# A nanobody against a putative transcriptional regulator from Desulfitobacteriaceae

Target sequence: MLIEIDMHSSIPIYKQLKTAIVSGILSGELHEGDNLPSIRQLASDLGINLHTVRKVYEMLCDEGYIKIHRSKGAEICSPPKLNKEDLSVFEKLLLPIVIELRARDIGEERFAALMKDLWEKSIEGGNHHE

Starting nanobody, numbered sequentially along the chain: DVQLVESGGGLVQPGGSLRLSCAASGDVSGINEMGWYRQAPGKQRELVATIDNRGTAKYADSVKGRFTISRDNAKNTVYLQMNSLRPEDTAVYYCNASRDVRWGLRLIYWGQGTLVTVSS

Backbone model:
Amino acid sequence: MLIEIDMHSSIPIYKQLKTAIVSGILSGELHEGDNLPSIRQLASDLGINLHTVRKVYEMLCDEGYIKIHRSKGAEICSPPKLNKEDLSVFEKLLLPIVIELRARDIGEERFAALMKDLWEKSIEGGNHHE
Amino acid sequence: DVQLVESGGGLVQPGGSLRLSCAASGDVSGINEMGWYRQAPGKQRELVATIDNRGTAKYADSVKGRFTISRDNAKNTVYLQMNSLRPEDTAVYYCNASRDVRWGLRLIYWGQGTLVTVSS
Repeated sequence: MLIEIDMHSSIPIYKQLKTAIVSGILSGELHEGDNLPSIRQLASDLGINLHTVRKVYEMLCDEGYIKIHRSKGAEICSPPKLNKEDLSVFEKLLLPIVIELRARDIGEERFAALMKDLWEKSIEGGNHHE
Repeated sequence: DVQLVESGGGLVQPGGSLRLSCAASGDVSGINEMGWYRQAPGKQRELVATIDNRGTAKYADSVKGRFTISRDNAKNTVYLQMNSLRPEDTAVYYCNASRDVRWGLRLIYWGQGTLVTVSS
């Protein structure tokens, strides 16, 4: 699966890169046991700051998507199962977005439709050519 | 890092022609596709044409037969020859390039845009 990073997006590159890696795991293009490039190699390939890549790798490691080995580097893991504390973190991230949407009068019915659409896009995320 | 510089926009009469150019500079190794998008006032940005590094071109239905995209790989430059221009072709035209990196990631770059106005 080809995952696109828009270098001119208002979304920070570190967020796009993290989402790109997680999407690759979800789609099966990145398999459990696969090694990610070194921080230096990936930063060079993307033309971005080393600290940006390091930040993404640290986040992925903290969240259980990768392990860092001294001799093997970063290795893809099976993601942990979603527990109640994890869900609470996601709720806190979503709340500001929901508040803004409600302030712009989205309405509950349109909000539910938006969520369903996003769910389907995440499953269909393999069509990155568009 | 990749920079895209467009040129060739302007005012032209219906039925006229323009040739747009877009030069890529910087870290141009690995650019696999270049192309043109356009955005008319009040509309979403839409694809016009793309061309890959092997010369395979794709066109939006609205421009087939009137527009021709070409690429000079040595200069990392893409061209859009626009013939038989119509008022509905009026838009800001953006150059676009993609560069593949390892393990399936693609970086997308945009130019600043060049205005094409088709009007009598």

All structures and binding changes here came from computational prediction, not from measurement.

## The CDR3 loop and the target's N-terminal strand

Trial 1 introduced Leu105Trp/Leu107Glu/Tyr109Met into the nanobody's CDR3. Leu105 had packed against target Ile3 and Ile5, Leu107 against Ile5, Met7 and Leu46, and Tyr109 against Met7. The variant was predicted to bind far more weakly, and the starting design remained the parent sequence. No reliable pose emerged, though a charged glutamate among hydrophobic side chains was a plausible liability.

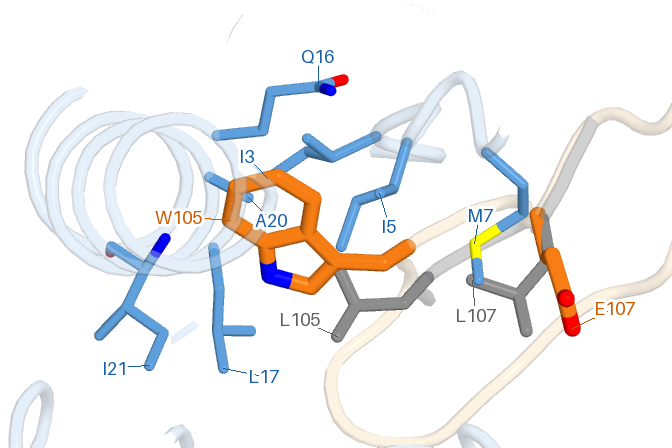
Leu105Trp/Leu107Glu laid onto the parent's pose near target Ile3, Ile5 and Met7, with old side chains gray, new ones orange and target residues blue. In every panel, a dashed line is a polar contact in that particular model; the text counts only contacts that most of the models share.

Trial 2 made Arg99Thr/Gly104Trp/Leu105Asn. Arg99 had only grazed target Asp45 and Leu46, Gly104 had a backbone hydrogen bond with Ile3, and Leu105 lay against Ile3 and Ile5. These mutations were expected to hurt badly. The complex could not be modelled with confidence; polar asparagine may have suited the isoleucines poorly, but its effect was not isolated.

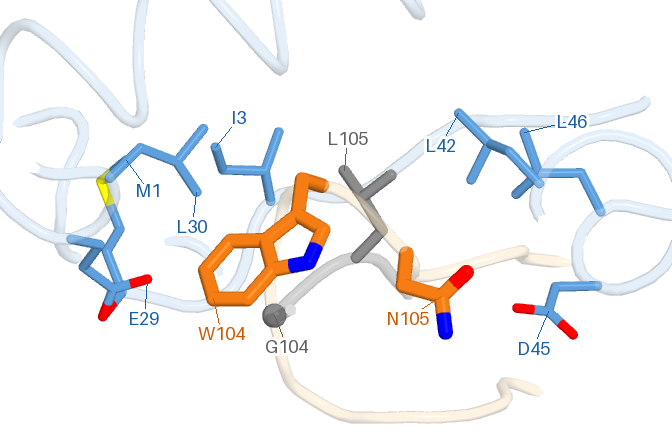
Gly104Trp/Leu105Asn laid onto the parent's pose near target Ile3, Leu30 and Leu42.

In trial 3, Val101His/Gly104Leu replaced a valine resting on target Asp45 and Leu46 and the glycine bonded to Ile3. Predicted binding fell sharply. With no dependable structure, the cause remained unclear.

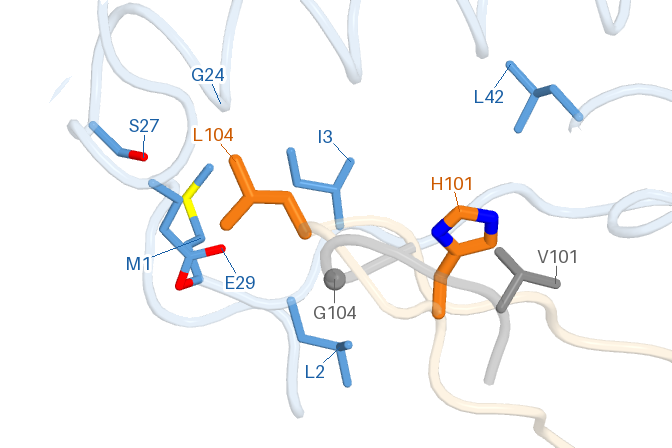
Val101His/Gly104Leu laid onto the parent's pose near target Ile3, Glu29 and Leu42.

Trial 4 tested Arg99Lys/Arg106Tyr. Arg99 was peripheral, whereas Arg106 packed on target Leu2 and Glu4 and paired its backbone with Ile3 and Ile5, like a strand in a sheet. The pair was expected to hurt, and its pose was uncertain. Tyrosine could in principle make the same backbone bonds, so losing a positive charge beside Glu4 was one possible explanation.

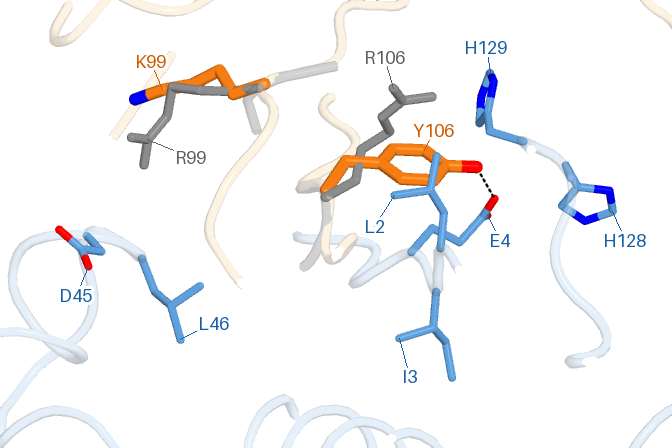
Arg99Lys/Arg106Tyr with target Leu2, Glu4, Asp45 and Leu46.

Trial 5, Gly104Glu/Leu107Glu, changed the glycine opposite target Ile3 and the leucine touching Ile5, Met7 and Leu46. Much weaker binding was predicted, again without a trustworthy pose. Burying a carboxylate costs it its surrounding water, and this hydrophobic surface probably offered little in return.

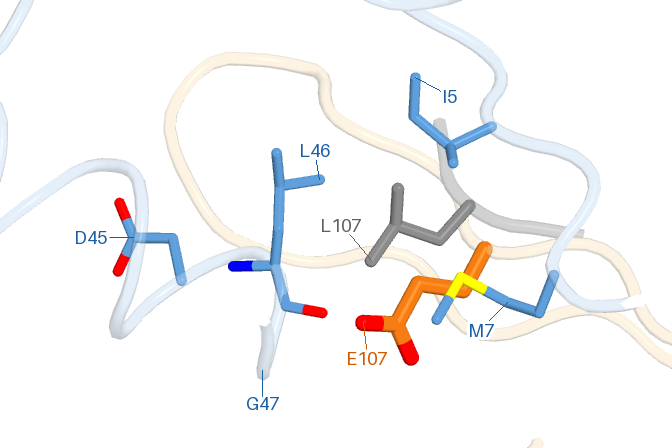
Leu107Glu with target Ile5, Met7 and Leu46.

## The loop tip and the helix bearing Asp45

Trial 6 combined Arg102Asn/Leu105Ile. Arg102 had touched target Gln41 and formed a salt bridge with Asp45, while Leu105 contacted Ile3 and Ile5. This variant was predicted to bind more tightly and became the parent sequence. Asn102 packed against Asp45 and hydrogen-bonded to it, and Ile105 now met Ile3 and Leu46. The nanobody's Trp103 also gained a hydrogen bond to Asp45 while leaving Leu30. The loop tip may have sat better against the helix, though neither mutation could be credited alone.

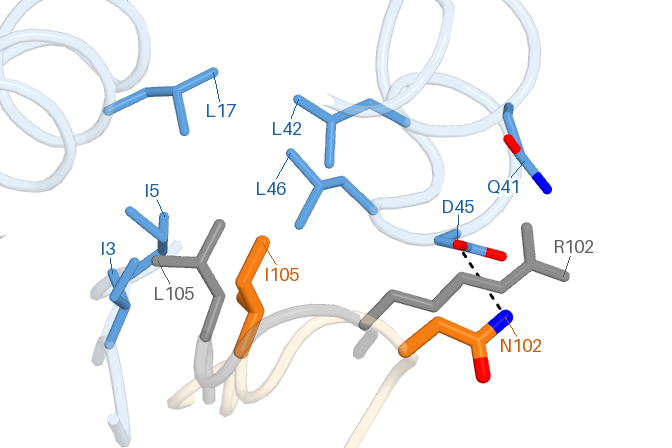
Arg102Asn/Leu105Ile with target Ile3, Ile5, Gln41, Asp45 and Leu46.

Trial 7 tried Asn102Arg/Trp103Ile/Ile108His. Asn102 and Trp103 had hydrogen-bonded to target Asp45, with Trp103 also against Pro37 and Gln41. Ile108 had packed on Glu4 and Ile5 and made backbone bonds to Ile5 and Met7. The set was expected to hurt severely and gave no credible pose. Arginine at 102 had been compatible with the starting complex, so suspicion fell more on the lost tryptophan ring or the polar histidine.

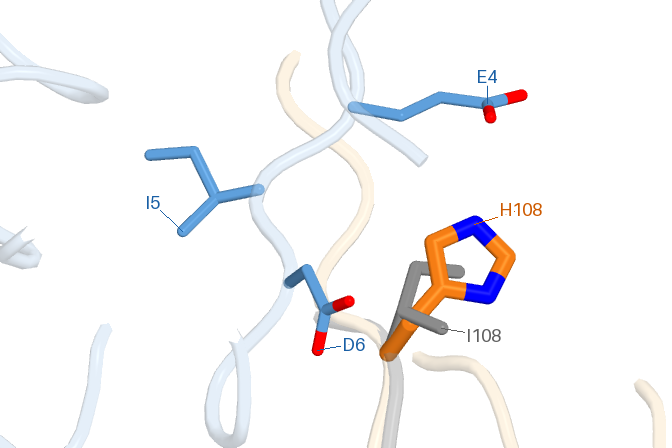
Ile108His with target Glu4, Ile5 and Asp6.

Trial 8 brought in Arg99Met/Gly104Asn/Ile105Ser/Leu107Phe. Arg99 had brushed target Asp45, Gly104 bonded to Ile3, Ile105 packed on Ile3 and Leu46, and Leu107 on Ile5, Met7 and Leu46. The prediction was for far weaker binding, with no well-defined complex. Small, polar serine may have left hydrophobic surface uncovered, but the other mutations could also have contributed.

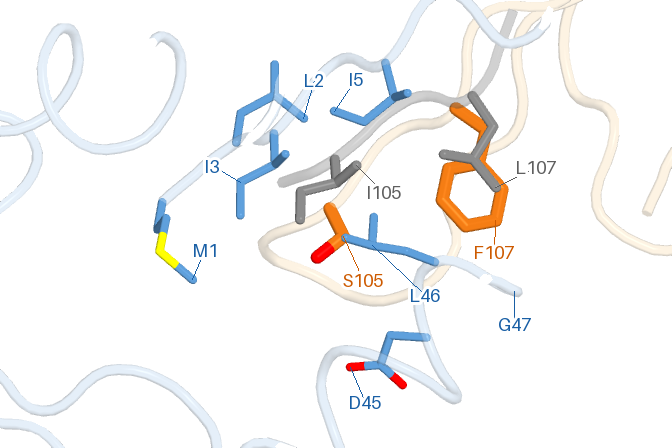
Ile105Ser/Leu107Phe with target Ile3, Ile5 and Leu46.

## The hydrophobic patch beside Ile3 and its surroundings

Trial 9 paired Gly30Arg/Gly104Phe. Gly30, in CDR1, had no stable contact, and Gly104 offered only its backbone bond to target Ile3. Predicted binding was essentially unchanged, so the parent sequence was kept. Arg30 found no steady partner, while Phe104 retained the bond and packed on Ile3, Leu36 and Pro37. Nanobody Asp100 gained contact with Leu2 and Trp103 with Leu30, but Trp103 lost Pro37 and its Asp45 bond, and Ile105 lost Ile3. Gains and losses may have cancelled.

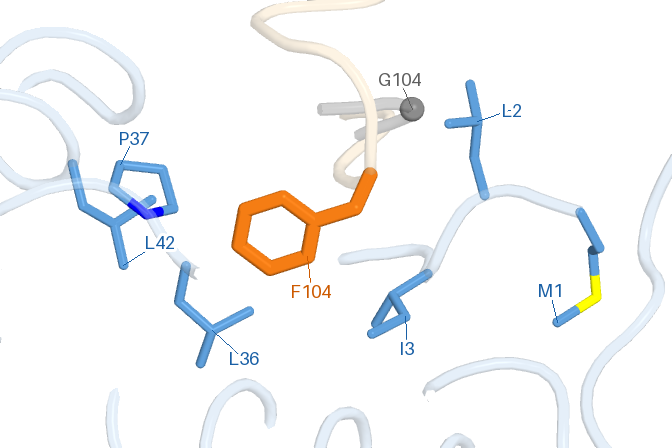
Gly104Phe with target Ile3, Leu36 and Pro37.

Trial 10 made Val101Thr/Ile105Leu/Ile108Leu. Val101 had rested on target Asp45, Ile105 on Ile3 and Leu46, and Ile108 on Glu4 and Ile5. Together they were expected to hurt. Thr101 scarcely reached Asp45, Leu105 traded Leu46 for Ile5, and Leu108 kept its backbone bonds and Glu4 contact but no longer packed on Ile5. Nanobody Asn102 also lost its hold on Asp45, suggesting that the loop had loosened from the helix.

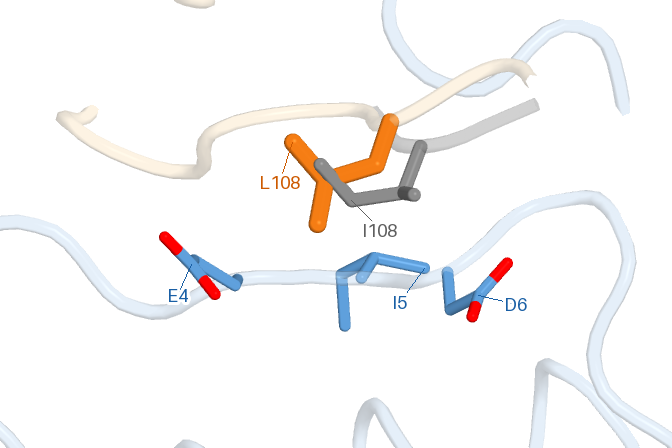
Ile108Leu with target Glu4, Ile5 and Asp6.

Trial 11 introduced Asp52Thr/Arg99Ile/Gly104Phe/Ile108Leu. Asp52, in CDR2, had no steady contact, Arg99 skimmed target Asp45, and Gly104 and Ile108 were paired with the target strand. Tighter binding was predicted, and all four mutations were carried forward. Phe104 spread across Ile3, Ile21, Leu30, Leu36 and Pro37, and Leu108 touched Glu4 and His129, each keeping its backbone pairing. Thr52 and Ile99 made no lasting contact.

Elsewhere, nanobody Trp103 reached Leu36, Ile105 reached Leu42, and Arg106 formed a salt bridge with Glu4, while some contacts with Asp45 and Leu46 disappeared. Fuller hydrophobic burial was a likely benefit, but Phe104 had also been present in the neutral trial 9, so its context seemed to matter.

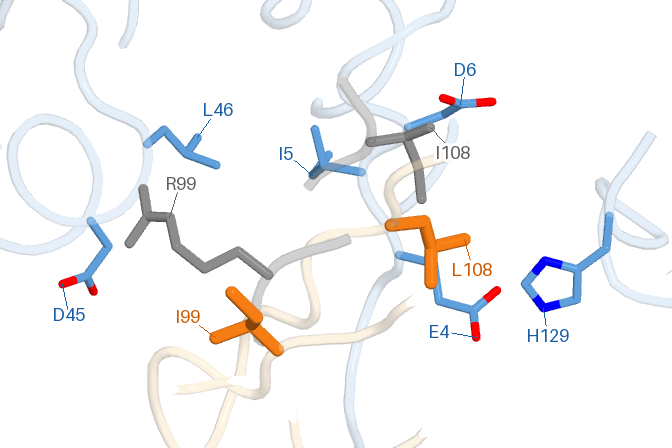
Arg99Ile/Ile108Leu with target Glu4, Ile5, Asp45 and His129.

Trial 12 applied Asn102Arg/Phe104Gly/Ile105Leu. Asn102 had bonded to target Asp45, Phe104 covered the hydrophobic patch, and Ile105 touched Ile3, Leu42 and Leu46. This return to the starting residues was expected to hurt greatly. Arg102 regained its salt bridge, but Gly104 kept only the backbone bond, Leu105 missed Leu42, and Arg106 lost its salt bridge to Glu4. The restored charge pair apparently could not offset the lost packing.

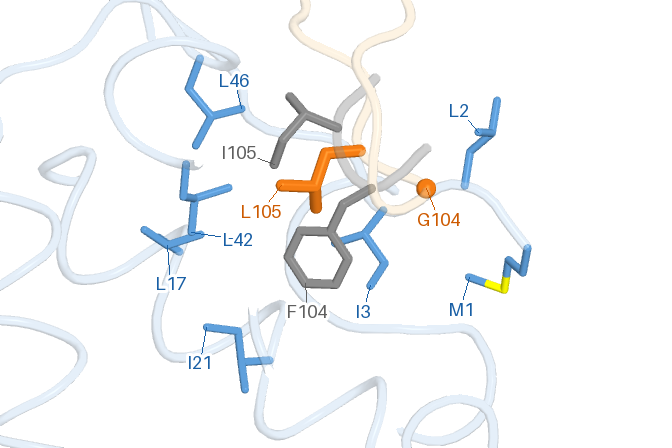
Phe104Gly/Ile105Leu with target Ile3, Ile21, Leu42 and Leu46.

## CDR1, CDR2 and the rim at Asp45

Trial 13 tested Gly30Arg/Arg54Gly/Val101Thr. Neither Gly30 nor Arg54 had a persistent contact, and Val101 packed on target Asp45. The mutations were expected to help, and this became the parent sequence. Arg30 formed a salt bridge with Asp45 and a hydrogen bond to its backbone, Thr101 packed on Leu46, and Gly54 stayed clear of the target. Nanobody Asn102 added contacts with Asp45 and Asp100 met Leu2, while Phe104 left Leu36 and Pro37 and Ile105 left Ile3.

Better engagement of the acidic rim was a plausible reason. However, Arg30 had found no partner in trial 9 and Thr101 had been part of the setback in trial 10, so neither looked sufficient in every setting.

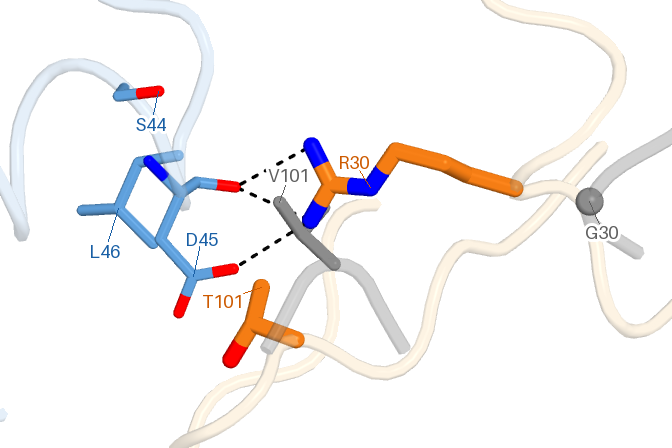
Gly30Arg/Val101Thr with target Ser44, Asp45 and Leu46.

## The paired strand and the hydrophobic core

Trial 14 made Asp100Met/Arg106Tyr/Leu108Arg/Tyr109Leu. Asp100 had touched target Leu2, Arg106 and Leu108 paired with the strand while packing on Glu4, and Tyr109 lay against Met7 and His8. The variant was predicted to bind much more weakly and had no convincing pose. Changing so many strand-facing side chains may have disturbed the pairing; Arg106Tyr had also accompanied the loss in trial 4.

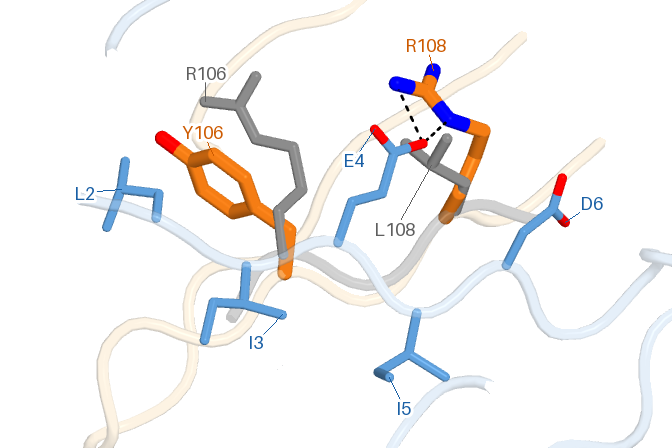
Arg106Tyr/Leu108Arg with target Leu2, Glu4 and Ile5.

Trial 15 used Phe104Gly/Ile105Leu. Phe104 now packed on target Ile3, Ala20, Gly24, Glu29 and Leu30, and Ile105 on Ile5, Ala20 and Leu46. Predicted binding dropped steeply. Gly104 retained just its backbone bond, and Leu105 touched Ile3 and Leu46. Nanobody Leu107 gained Ile5, but Asp100 lost Leu2, Thr101 lost Leu46, and Asn102 lost a hydrogen bond to Asp45. Since position 102 was unchanged, this pointed to Phe104 and Ile105, as a pair, supporting the surrounding loop.

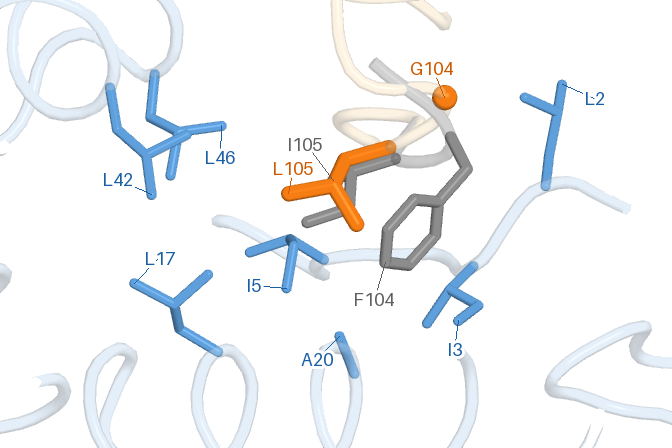
Phe104Gly/Ile105Leu with target Ile3, Ile5, Ala20 and Leu46.

In trial 16, Trp103Val/Leu107Ala shortened a side chain lying on target Ile21, Leu30, Leu36, Pro37 and Leu42, and another on Met7 and Leu46. Doing so was expected to hurt badly. Val103 only brushed Met1 and Leu2, and Ala107 kept just Met7. Nanobody Arg30 and Thr101 picked up packing on Asp45, but the Arg30 salt bridge, an Asn102 hydrogen bond and the Asp100 contact disappeared. The smaller residues probably left the hydrophobic surface underfilled.

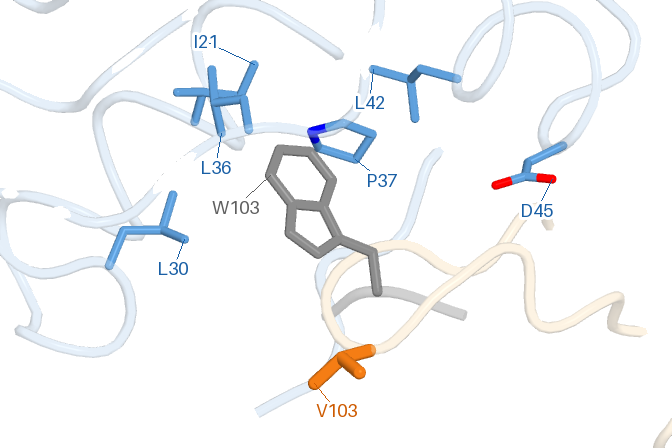
Trp103Val with target Ile21, Leu30, Leu36, Pro37 and Leu42.

## The whole interface

The best design came from trial 13. It had a confidently modelled interface and was predicted to bind far more tightly than the start, carrying Gly30Arg/Asp52Thr/Arg54Gly/Arg99Ile/Val101Thr/Arg102Asn/Gly104Phe/Leu105Ile/Ile108Leu.

Final sequence: DVQLVESGGGLVQPGGSLRLSCAASGDVSRINEMGWYRQAPGKQRELVATITNGGTAKYADSVKGRFTISRDNAKNTVYLQMNSLRPEDTAVYYCNASIDTNWFIRLLYWGQGTLVTVSS

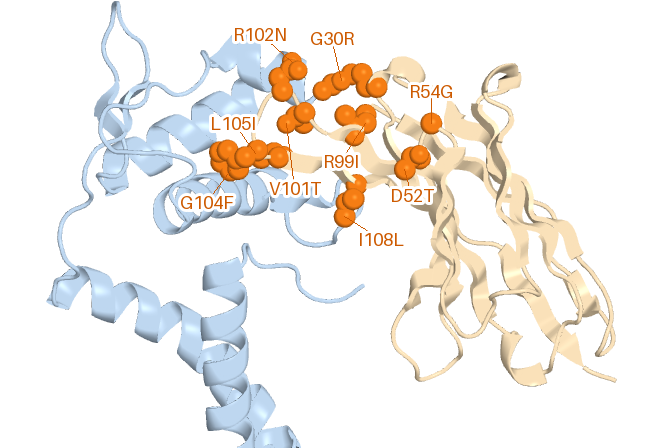
The final complex, with the target pale blue, the nanobody pale orange and side chains that differ from the start as orange spheres.

The predictions favored a CDR3 that paired with the target's N-terminal strand, through backbone bonds from nanobody positions 104, 106 and 108 to Ile3, Ile5 and Met7. Arginine at 106 and leucine or isoleucine at 108 suited the surface around Glu4, with Tyr109 and Trp110 lying near His8.

Beside that strand, they favored large aromatics, Trp103 and Phe104, over the patch spanning target Ile3, Ile21, Leu30, Leu36 and Leu42, and aliphatic Ile105 and Leu107 toward Ile5, Met7 and Leu46. At the rim, hydrogen-bond donors Asn102 and Arg30 suited target Asp45, with Thr101 against Leu46. Positions 52, 54 and 99 made no steady contact, so their roles remained unexplained.

Although every trial changed several residues, the predictions argued against shrinking Trp103 or Leu107, removing Phe104 and Ile105 together, replacing Arg106 with tyrosine, or placing polar or acidic side chains at 104, 105 or 107.